Target, a zinc ribbon domain-containing protein from Arcanobacterium phocae: MPTINTGCFTARITCAGCGKHYQRKSRIKAGNKIRFWRCWSACKGQGNPCHAPNLRETMLENLITNLLELETFEPQAVMAQVETIEVHPDHLDVHLARKETLKVCLDEKGELL
Starting binder, a nanobody, with both chains numbered sequentially as shown: QVQLVESGGGLVQAGGSLRLSCAASGYTSKGIALGWYRQAPGKERELVAGILIHFMVLYYADSVKGRFTISRDNAKNTVYLQMNSLKPEDTAVYYCAAFRLARLLVLYWGQGTQVTVSS

Structure prediction before any mutation:
Amino acid sequence: MPTINTGCFTARITCAGCGKHYQRKSRIKAGNKIRFWRCWSACKGQGNPCHAPNLRETMLENLITNLLELETFEPQAVMAQVETIEVHPDHLDVHLARKETLKVCLDEKGELL
Amino acid sequence: QVQLVESGGGLVQAGGSLRLSCAASGYTSKGIALGWYRQAPGKERELVAGILIHFMVLYYADSVKGRFTISRDNAKNTVYLQMNSLKPEDTAVYYCAAFRLARLLVLYWGQGTQVTVSS
């Protein structure tokens, strides 16, 4: 049965500060729909007590494409090979299904360095 | 063709520090990391630390976390391993390597540099 790829990162992105899952969000910018992920606590109007960066979905896709040596982003590769992504204020801890943990450093805007 | 030229090994007392360098040339593929493996007498080579060439993505073995720091200078195509709080069990030949991080497949090895930590 084919897997519907509407949220391959769903329940895979956790905030190191509050332990809750990041939520998928969208906004329109210059006529384009921009998707990003945001800490649950920030979504509930609690300010940003975790100091958790927003993460653009295209950044996550580019990161995964590079890490898994893909020609183009494949959502199924996330589901097969990425266990969790733990978000800290200045980096991600990416836990691969093969047990390695990679530290991915981010700038202050949540983009790859 | 990739060349790896490493330096910085030597003899140091326990608690001391060393900095290894590895200059790399001749590659640009996605997913390639530079880093360090080590081989102690009678043991197999083990991955110590790695850093991707294109993104700041880092790996450390549990035995060196908090003591060793890998970094790079993209202008010089050079990676560094700062080794602090050295222990006698860190004694090994340290090899710079170019490898695929996701698969831990080593493509090229450096010549190796001896690090000896005396008690």
């Amino acid at each position: 049965m084919p897997t519907i790829n509407t949220g391959c990162f769903t329940a895979r992105i956790t905030c190191a500060g509050c332990g809750k899952h990041y939520q998928r969000k969208s906004r329109i910018k210059a006529g384009n729909k921009i998707r990003f992920w945001r800490c649950w606590s920030a979504c509930k109007g609690q300010g940003n007590p975790c100091h958790a960066p927003n993460l653009r979905e295209t950044m996550l896709e580019n990161l995964i494409t590079n890490l898994l040596e893909l020609e183009t982003f494949e959502p199924q590769a996330v589901m097969a090979q990425v266990e969790t992504i733990e978000v800290h204020p200045d980096h991600l801890d990416v836990h691969l299904a093969r047990k390695e943990t990679l530290k991915v450093c981010l700038d202050e805007k949540g983009e790859l360095l | 063709q990739v060349q790896l030229v490493e330096s910085g090994g030597g003899l140091v007392q326990a608690g001391g520090s060393l900095r290894l360098s590895c200059a790399a040339s001749g590659y640009t593929s996605k997913g390639i990391a530079l880093g360090w493996y080590r081989q102690a007498p009678g043991k197999e080579r083990e991955l110590v630390a790695g850093i991707l060439i294109h993104f700041m993505v880092l790996y450390y073995a549990d035995s060196v976390k908090g003591r060793f720091t890998i970094s790079r200078d993209n202008a010089k195509n050079t990676v560094y391993l700062q080794m602090n709080s050295l222990k006698p069990e860190d004694t090994a030949v340290y090899y710079c390597a170019a490898f695929r991080l996701a698969r831990l497949l080593v493509l090229y090895w450096g010549q190796g540099t001896q690090v000896t930590v005396s008690s």
The structures here are computed, and so is every verdict on binding, which reflects how a structure prediction model scored the interface; nothing was measured.

## Trial 1: Gly31Asn

The first mutation to the template, the starting design, was Gly31Asn in CDR1. Its predicted effect was neutral, and the template was kept. Gly31 had only grazed the target's Asn66 and Glu69. Asn31 reached further and packed against Glu69, but this polar contact was probably too minor to shift the modelled interface.

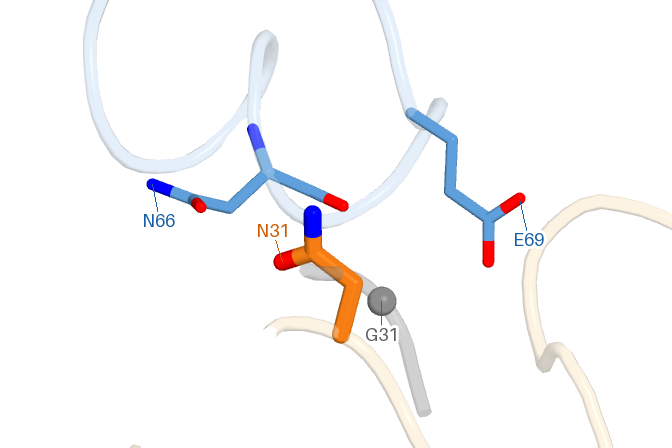
Close-up of Gly31Asn, with the old side chain gray, the new one orange and the target's Asn66 and Glu69 blue. Dashes in these pictures mark polar contacts in a single prediction; a bond that most other predictions lack is treated as absent in the text.

## Trial 2: Leu58Trp + Arg103Asp

Leu58Trp in CDR2 and Arg103Asp in CDR3 were tried together. The predicted effect was strongly negative, so the template stood. In the template, Leu58 paired backbone to backbone with the target's Lys103 and packed on it, while Arg103 formed a salt bridge with the target's Glu69. The model could not place the double mutant reliably, so its contacts cannot be read. Asp103 would put a negative charge near Glu69, a likely source of repulsion, but the trial does not separate the two mutations.

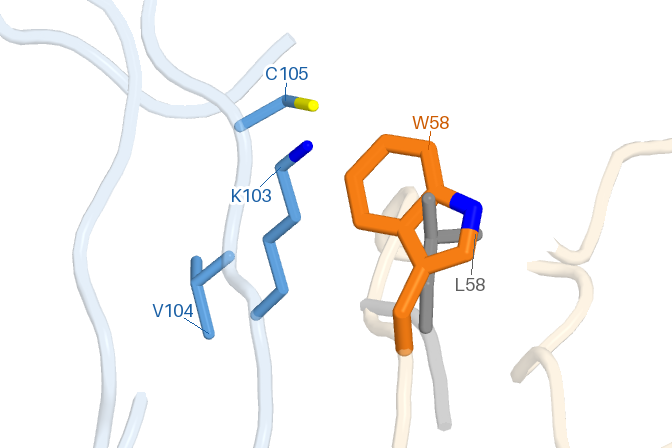
Close-up of Leu58Trp, with the target's Lys103, Val104 and Cys105 in blue.

## Trial 3: Arg103Gln

Arg103Gln changed the same CDR3 position alone. Predicted affinity was essentially unchanged, and the template was retained. The salt bridge between Arg103 and the target's Glu69 disappeared, leaving Gln103 with only light contact to Glu69 and Arg98. One plausible reason the loss was tolerated is that the binder's Arg100 still formed its own salt bridge with Glu69. Gln is also uncharged, so it brings no repulsion.

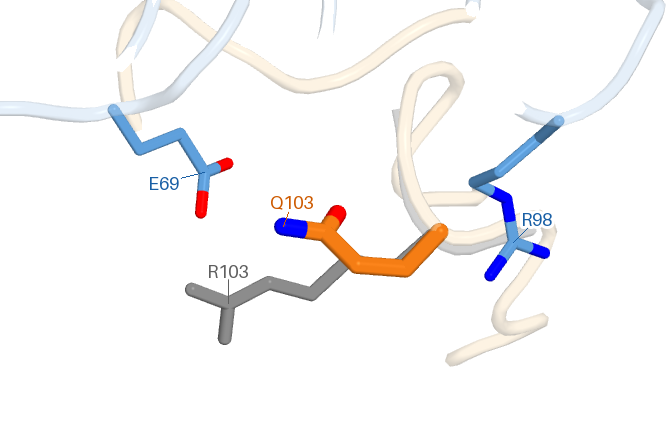
Close-up of Arg103Gln, with the target's Glu69 and Arg98 in blue.

## Trial 4: Leu58Ala

Leu58Ala was made on its own in CDR2. It underperformed the template badly in silico and was not carried forward. Leu58 had packed on the target's Lys103 as well as pairing with its backbone. With alanine, the model lost confidence in the whole pose, so no replacement contacts can be described. Alanine keeps little of leucine's side chain, and the inference is that this lost bulk mattered.

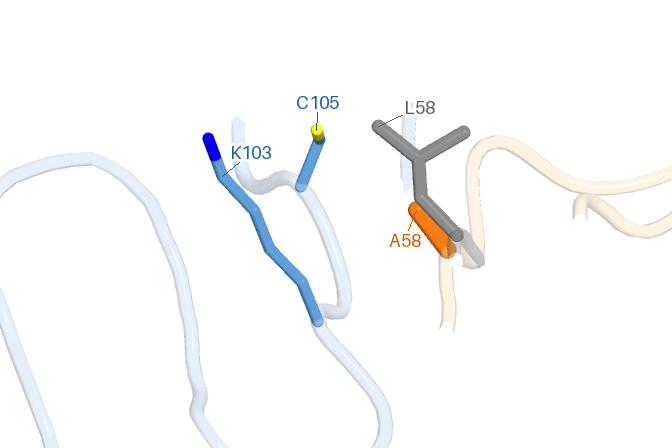
Close-up of Leu58Ala, with the target's Lys103 and Cys105 in blue.

## Trial 5: Phe55Ile + Leu101Ser

This trial joined Phe55Ile in CDR2 to Leu101Ser in CDR3. The modelled interface deteriorated severely, and the template stayed in place. Phe55 had packed on the target's Asn66 and Leu112, and Leu101 on the target's Leu102. Neither new residue could be placed with confidence. Serine is small and polar, a poor match for a leucine neighbor, but with two mutations made at once the blame cannot be assigned.

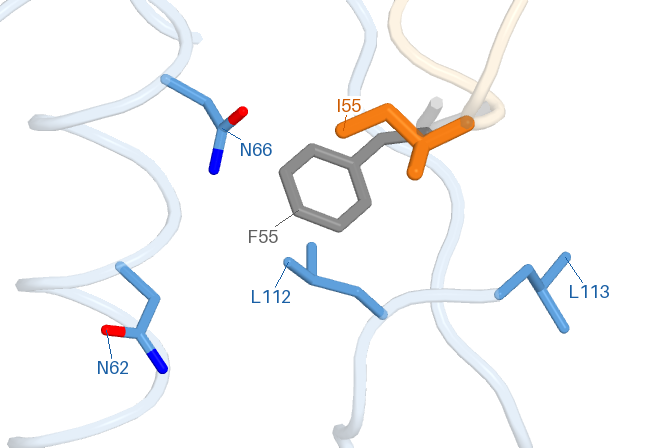
Close-up of Phe55Ile, with the target's Asn62, Asn66, Leu112 and Leu113 in blue.

## Trial 6: Leu58Pro + Leu104Pro

Two prolines were introduced: Leu58Pro in CDR2 and Leu104Pro in CDR3. The pair was expected to hurt binding greatly, and the template was unchanged. Leu58 had supplied backbone pairing and packing at the target's Lys103; Leu104 had made only slight contact with Arg98 and Glu100. No dependable pose remained to compare. Proline is rigid and lacks a backbone N–H, so it generally suits strand-like pairing poorly. That may explain part of the loss, though the mutations were not tested separately.

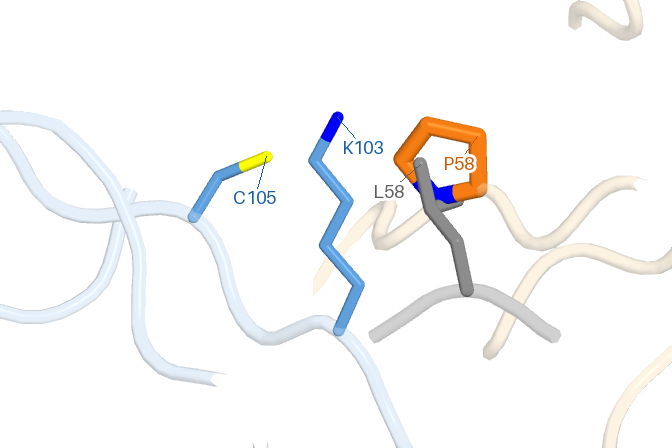
Close-up of Leu58Pro, with the target's Lys103 and Cys105 in blue.

## Trial 7: Ala102Leu

Ala102Leu enlarged a small CDR3 side chain. The modelled interface scored about as before, so the template was kept. Ala102 had contributed a backbone hydrogen bond to the target's Arg98. Leu102 preserved it and added packing on the target's Leu68 and Leu96. Greasy contacts of this kind would normally be welcome, and the contacts do not explain why they brought no predicted gain.

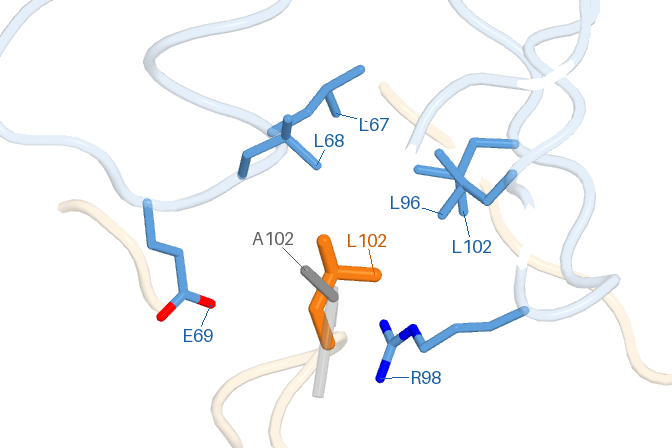
Close-up of Ala102Leu, with the target's Leu67, Leu68, Glu69, Leu96, Arg98 and Leu102 in blue.

## Trial 8: Lys30Ser

Lys30Ser shortened a charged CDR1 side chain. Predicted affinity held level, and the mutation was not adopted. Lys30 had lightly touched the target's Asn66 and Leu70; Ser30 kept only a light touch on Asn66. The likely reading is that this position sits at the margin of the interface, where a shorter side chain has little to lose.

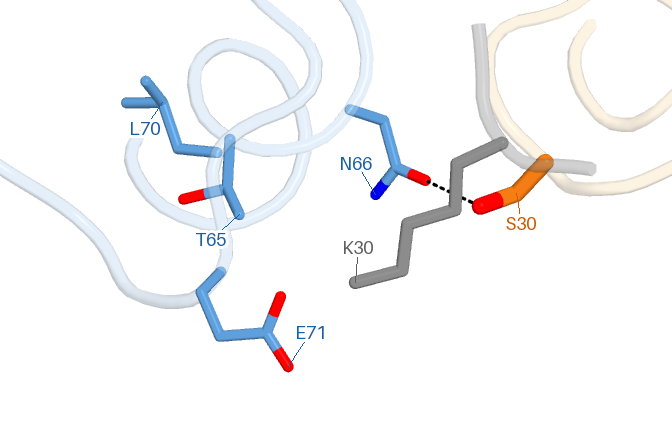
Close-up of Lys30Ser, with the target's Thr65, Asn66, Leu70 and Glu71 in blue.

## Trial 9: Phe55Ile + Met56Tyr

Phe55Ile returned, this time beside Met56Tyr, both in CDR2. The predicted effect was negligible, and the template remained. Ile55 still packed on the target's Asn66 but no longer on Leu112. Tyr56 kept everything Met56 had: backbone pairing with the target's Cys105 and Leu113, and packing on both. Ala102 also gained contact with the target's Leu68. Backbone pairing depends less on side-chain identity, which may be why position 56 accepted tyrosine. The pose survived Phe55Ile here, which shifts suspicion for trial 5 toward Leu101Ser without proving it.

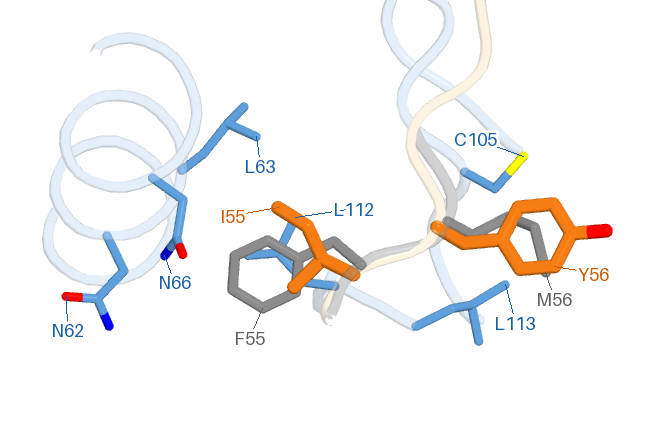
Close-up of Phe55Ile and Met56Tyr, with the target's Asn62, Leu63, Asn66, Cys105, Leu112 and Leu113 in blue.

## Trial 10: Tyr59Arg + Arg103Glu

Tyr59Arg in CDR2 was combined with Arg103Glu in CDR3. Predicted affinity fell sharply, and the template was kept. Arg59 still packed on the target's Glu100 and Leu102, as Tyr59 had. Glu103, however, had no stable contact in place of Arg103's salt bridge with the target's Glu69, and Ala102 lost its backbone hydrogen bond to Arg98. Repulsion between Glu103 and Glu69 is a reasonable inference, but the share owed to Tyr59Arg is unknown.

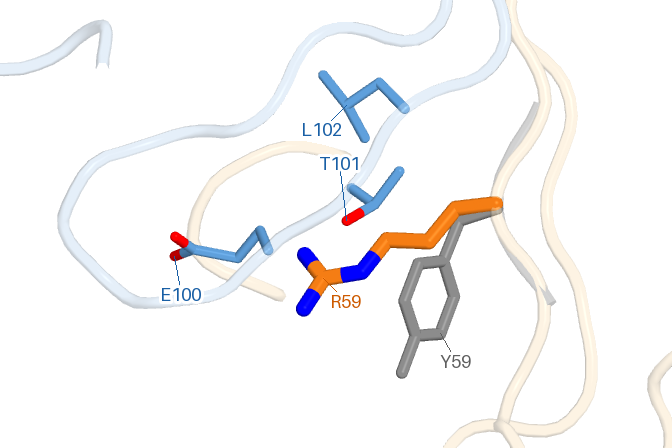
Close-up of Tyr59Arg, with the target's Glu100, Thr101 and Leu102 in blue.

## Trial 11: Ala102Tyr + Leu104Arg

Ala102Tyr and Leu104Arg were introduced together in CDR3. The pair outperformed the template in silico, and both mutations were carried forward in a new template. Tyr102 packed on the target's Leu68, Glu69, Leu96 and Arg98, made backbone hydrogen bonds to Glu69 and Arg98, and added a hydrogen bond to Gln81. Arg104 formed a salt bridge with Glu100, despite lying near the like-charged Arg98.

The loop's other contacts changed too. Leu101 gave up packing on the target's Leu102 for a backbone hydrogen bond to Glu69. Arg100 lost its salt bridge with Glu69, while Arg103 packed on that residue and hydrogen-bonded to its backbone. Tyrosine's mix of aromatic surface and polar hydroxyl probably suited this patch, but the gain belongs to the pair.

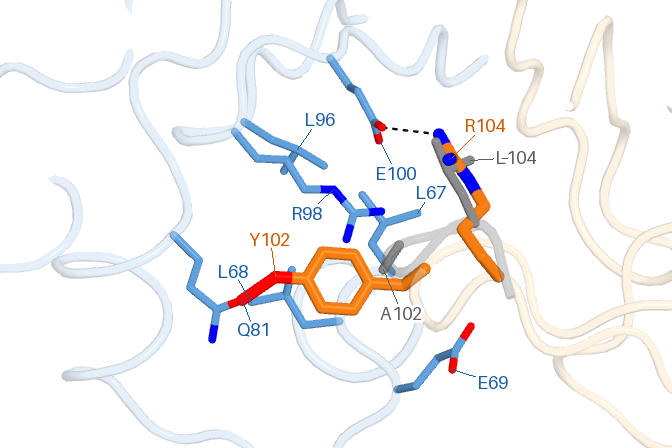
Close-up of Ala102Tyr and Leu104Arg, with the target's Leu67, Leu68, Glu69, Gln81, Leu96, Arg98 and Glu100 in blue.

## Trial 12: Tyr102Phe + Arg104Gly

Tyr102Phe and Arg104Gly altered both newly changed positions. The modelled interface deteriorated, so the template kept Tyr102 and Arg104. Phe102 still packed on the target's Leu68, Gln81 and Leu96, but the hydrogen bond to Gln81 and the backbone one to Glu69 were gone. Gly104 had no steady contact, ending the salt bridge with Glu100. Arg100 regained its salt bridge with Glu69, yet this did not compensate. Losing polar and charged partners is the likely cause, with the two contributions unresolved.

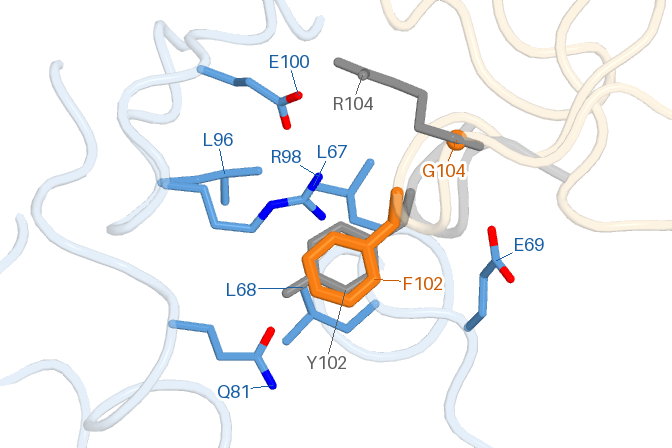
Close-up of Tyr102Phe and Arg104Gly, with the target's Leu67, Leu68, Glu69, Gln81, Leu96, Arg98 and Glu100 in blue.

## Trial 13: Met56Leu

Met56Leu was a single mutation in CDR2. It was predicted to leave binding much as it was, and the template did not change. Leu56 reproduced Met56's contacts: backbone pairing with the target's Cys105 and Leu113, plus packing on both. Methionine and leucine are both hydrophobic and of broadly similar size, which fits the level result.

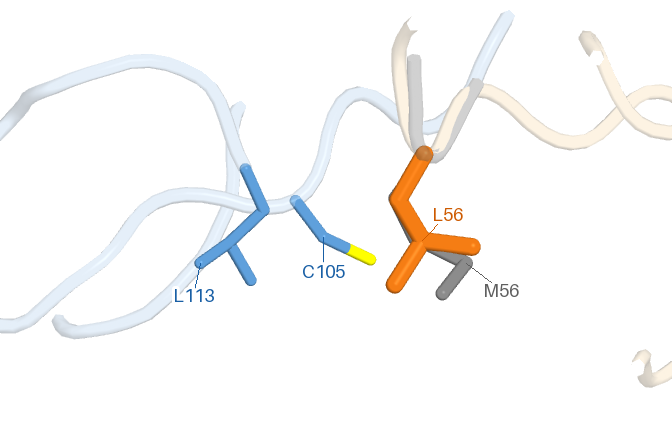
Close-up of Met56Leu, with the target's Cys105 and Leu113 in blue.

## Trial 14: Tyr102Ile + Arg103Val

Tyr102Ile and Arg103Val replaced two neighboring CDR3 residues. Predicted affinity dropped, and neither mutation was kept. Ile102 retained a backbone hydrogen bond to the target's Arg98 but lost the packing and the other hydrogen bonds of Tyr102. Val103 only skimmed Arg98, giving up Arg103's contacts with Glu69. Arg100 recovered a salt bridge with Glu69, without rescuing the score. Two aliphatic side chains probably could not replace the lost polar contacts, though the trial cannot rank the two losses.

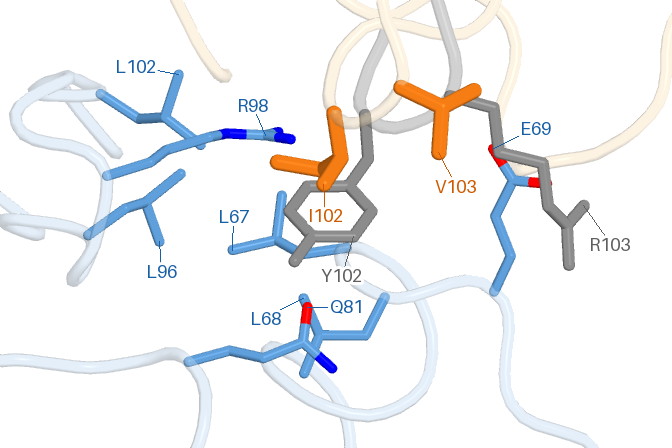
Close-up of Tyr102Ile and Arg103Val, with the target's Leu67, Leu68, Glu69, Gln81, Leu96, Arg98 and Leu102 in blue.

## Trial 15: Tyr59Met + Tyr102His

Tyr59Met in CDR2 was paired with Tyr102His in CDR3. The combination was expected to hurt, and the template was retained. Met59 still packed on the target's Leu102 but not on Glu100. His102 packed on Leu68 and Glu69, without Tyr102's hydrogen bonds or its reach to Leu96 and Arg98. Arg103 also lost its contacts with Glu69. The smaller aromatic ring of histidine may have filled the site less well, but Tyr59Met could share responsibility.

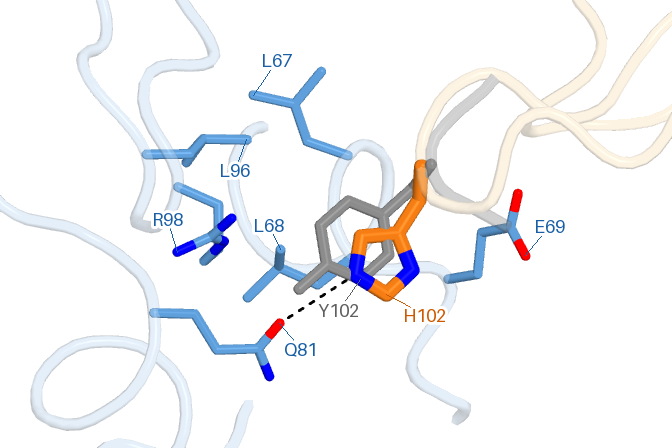
Close-up of Tyr102His, with the target's Leu67, Leu68, Glu69, Gln81, Leu96 and Arg98 in blue.

## Trial 16: Met56Leu + Arg103Ser

Met56Leu was repeated, now with Arg103Ser. The predicted effect was again close to nil, and the template stayed as it was. Leu56 preserved all of Met56's contacts. Ser103 lost the salt bridge with the target's Glu69 but hydrogen-bonded to that residue through both its backbone and its side chain. Serine is small, polar and uncharged, so it can plausibly sit beside Glu69 without repulsion.

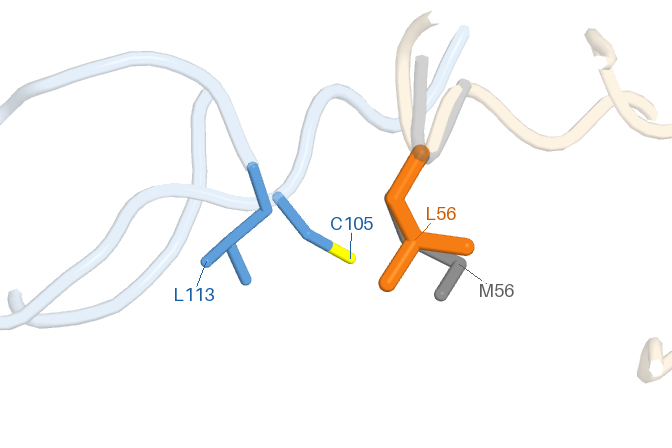
Close-up of Met56Leu, with the target's Cys105 and Leu113 in blue.

## Trial 17: Phe55Ile

Phe55Ile was tested alone on the template carrying Tyr102 and Arg104. The predicted effect was positive, and the mutation was adopted. Phe55 had packed on the target's Asn66 in this template; Ile55 packed on both Asn66 and Leu112. A compact aliphatic side chain may fit better beside Leu112 here, although the same mutation gave no gain alongside Met56Tyr in the earlier template.

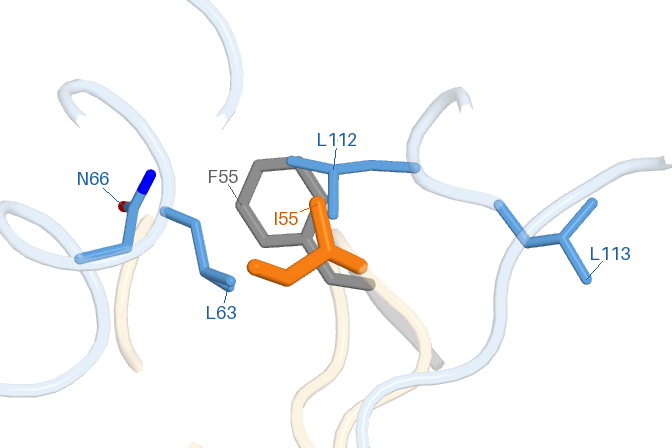
Close-up of Phe55Ile, with the target's Leu63, Asn66, Leu112 and Leu113 in blue.

## The final design

The best design carried Phe55Ile, Ala102Tyr and Leu104Arg, and its modelled interface was far better than that of the starting design.

Final binder: QVQLVESGGGLVQAGGSLRLSCAASGYTSKGIALGWYRQAPGKERELVAGILIHIMVLYYADSVKGRFTISRDNAKNTVYLQMNSLKPEDTAVYYCAAFRLYRRLVLYWGQGTQVTVSS

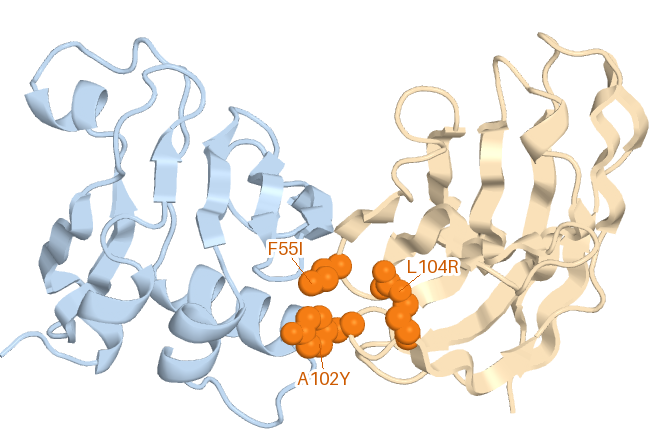
The whole final complex, with the target pale blue, the binder pale orange and the side chains that differ from the start shown as orange spheres.

## What this target wants from a binder

The predictions favor a CDR2 that pairs with the target's strand and a CDR3 that answers its charged and polar groups. At position 58, they favor keeping leucine: alanine alone was severely unfavorable, and tryptophan and proline failed in pairs. Position 56 works largely through its backbone and tolerated methionine, leucine and tyrosine. Isoleucine at 55 helped in the later template. Val57, never varied, packs on the target's Leu67, Leu102 and Val104. Tyr59 is worth keeping, though its replacements were tested only in pairs.

In CDR3, tyrosine at 102 is favored for combining packing with hydrogen bonds. Leucine there was neutral in the starting design, while phenylalanine, isoleucine and histidine appeared only in losing pairs. Arginine at 104 can meet the target's Glu100, but its separate value is unproven. Position 103 faces Glu69: arginine fits, and glutamine or serine was tolerated. Acidic residues there are best avoided, since both came with large predicted losses, albeit in pairs. Leu101 is also safer left hydrophobic, on the evidence of one double mutation. Positions 30 and 31 offered little leverage.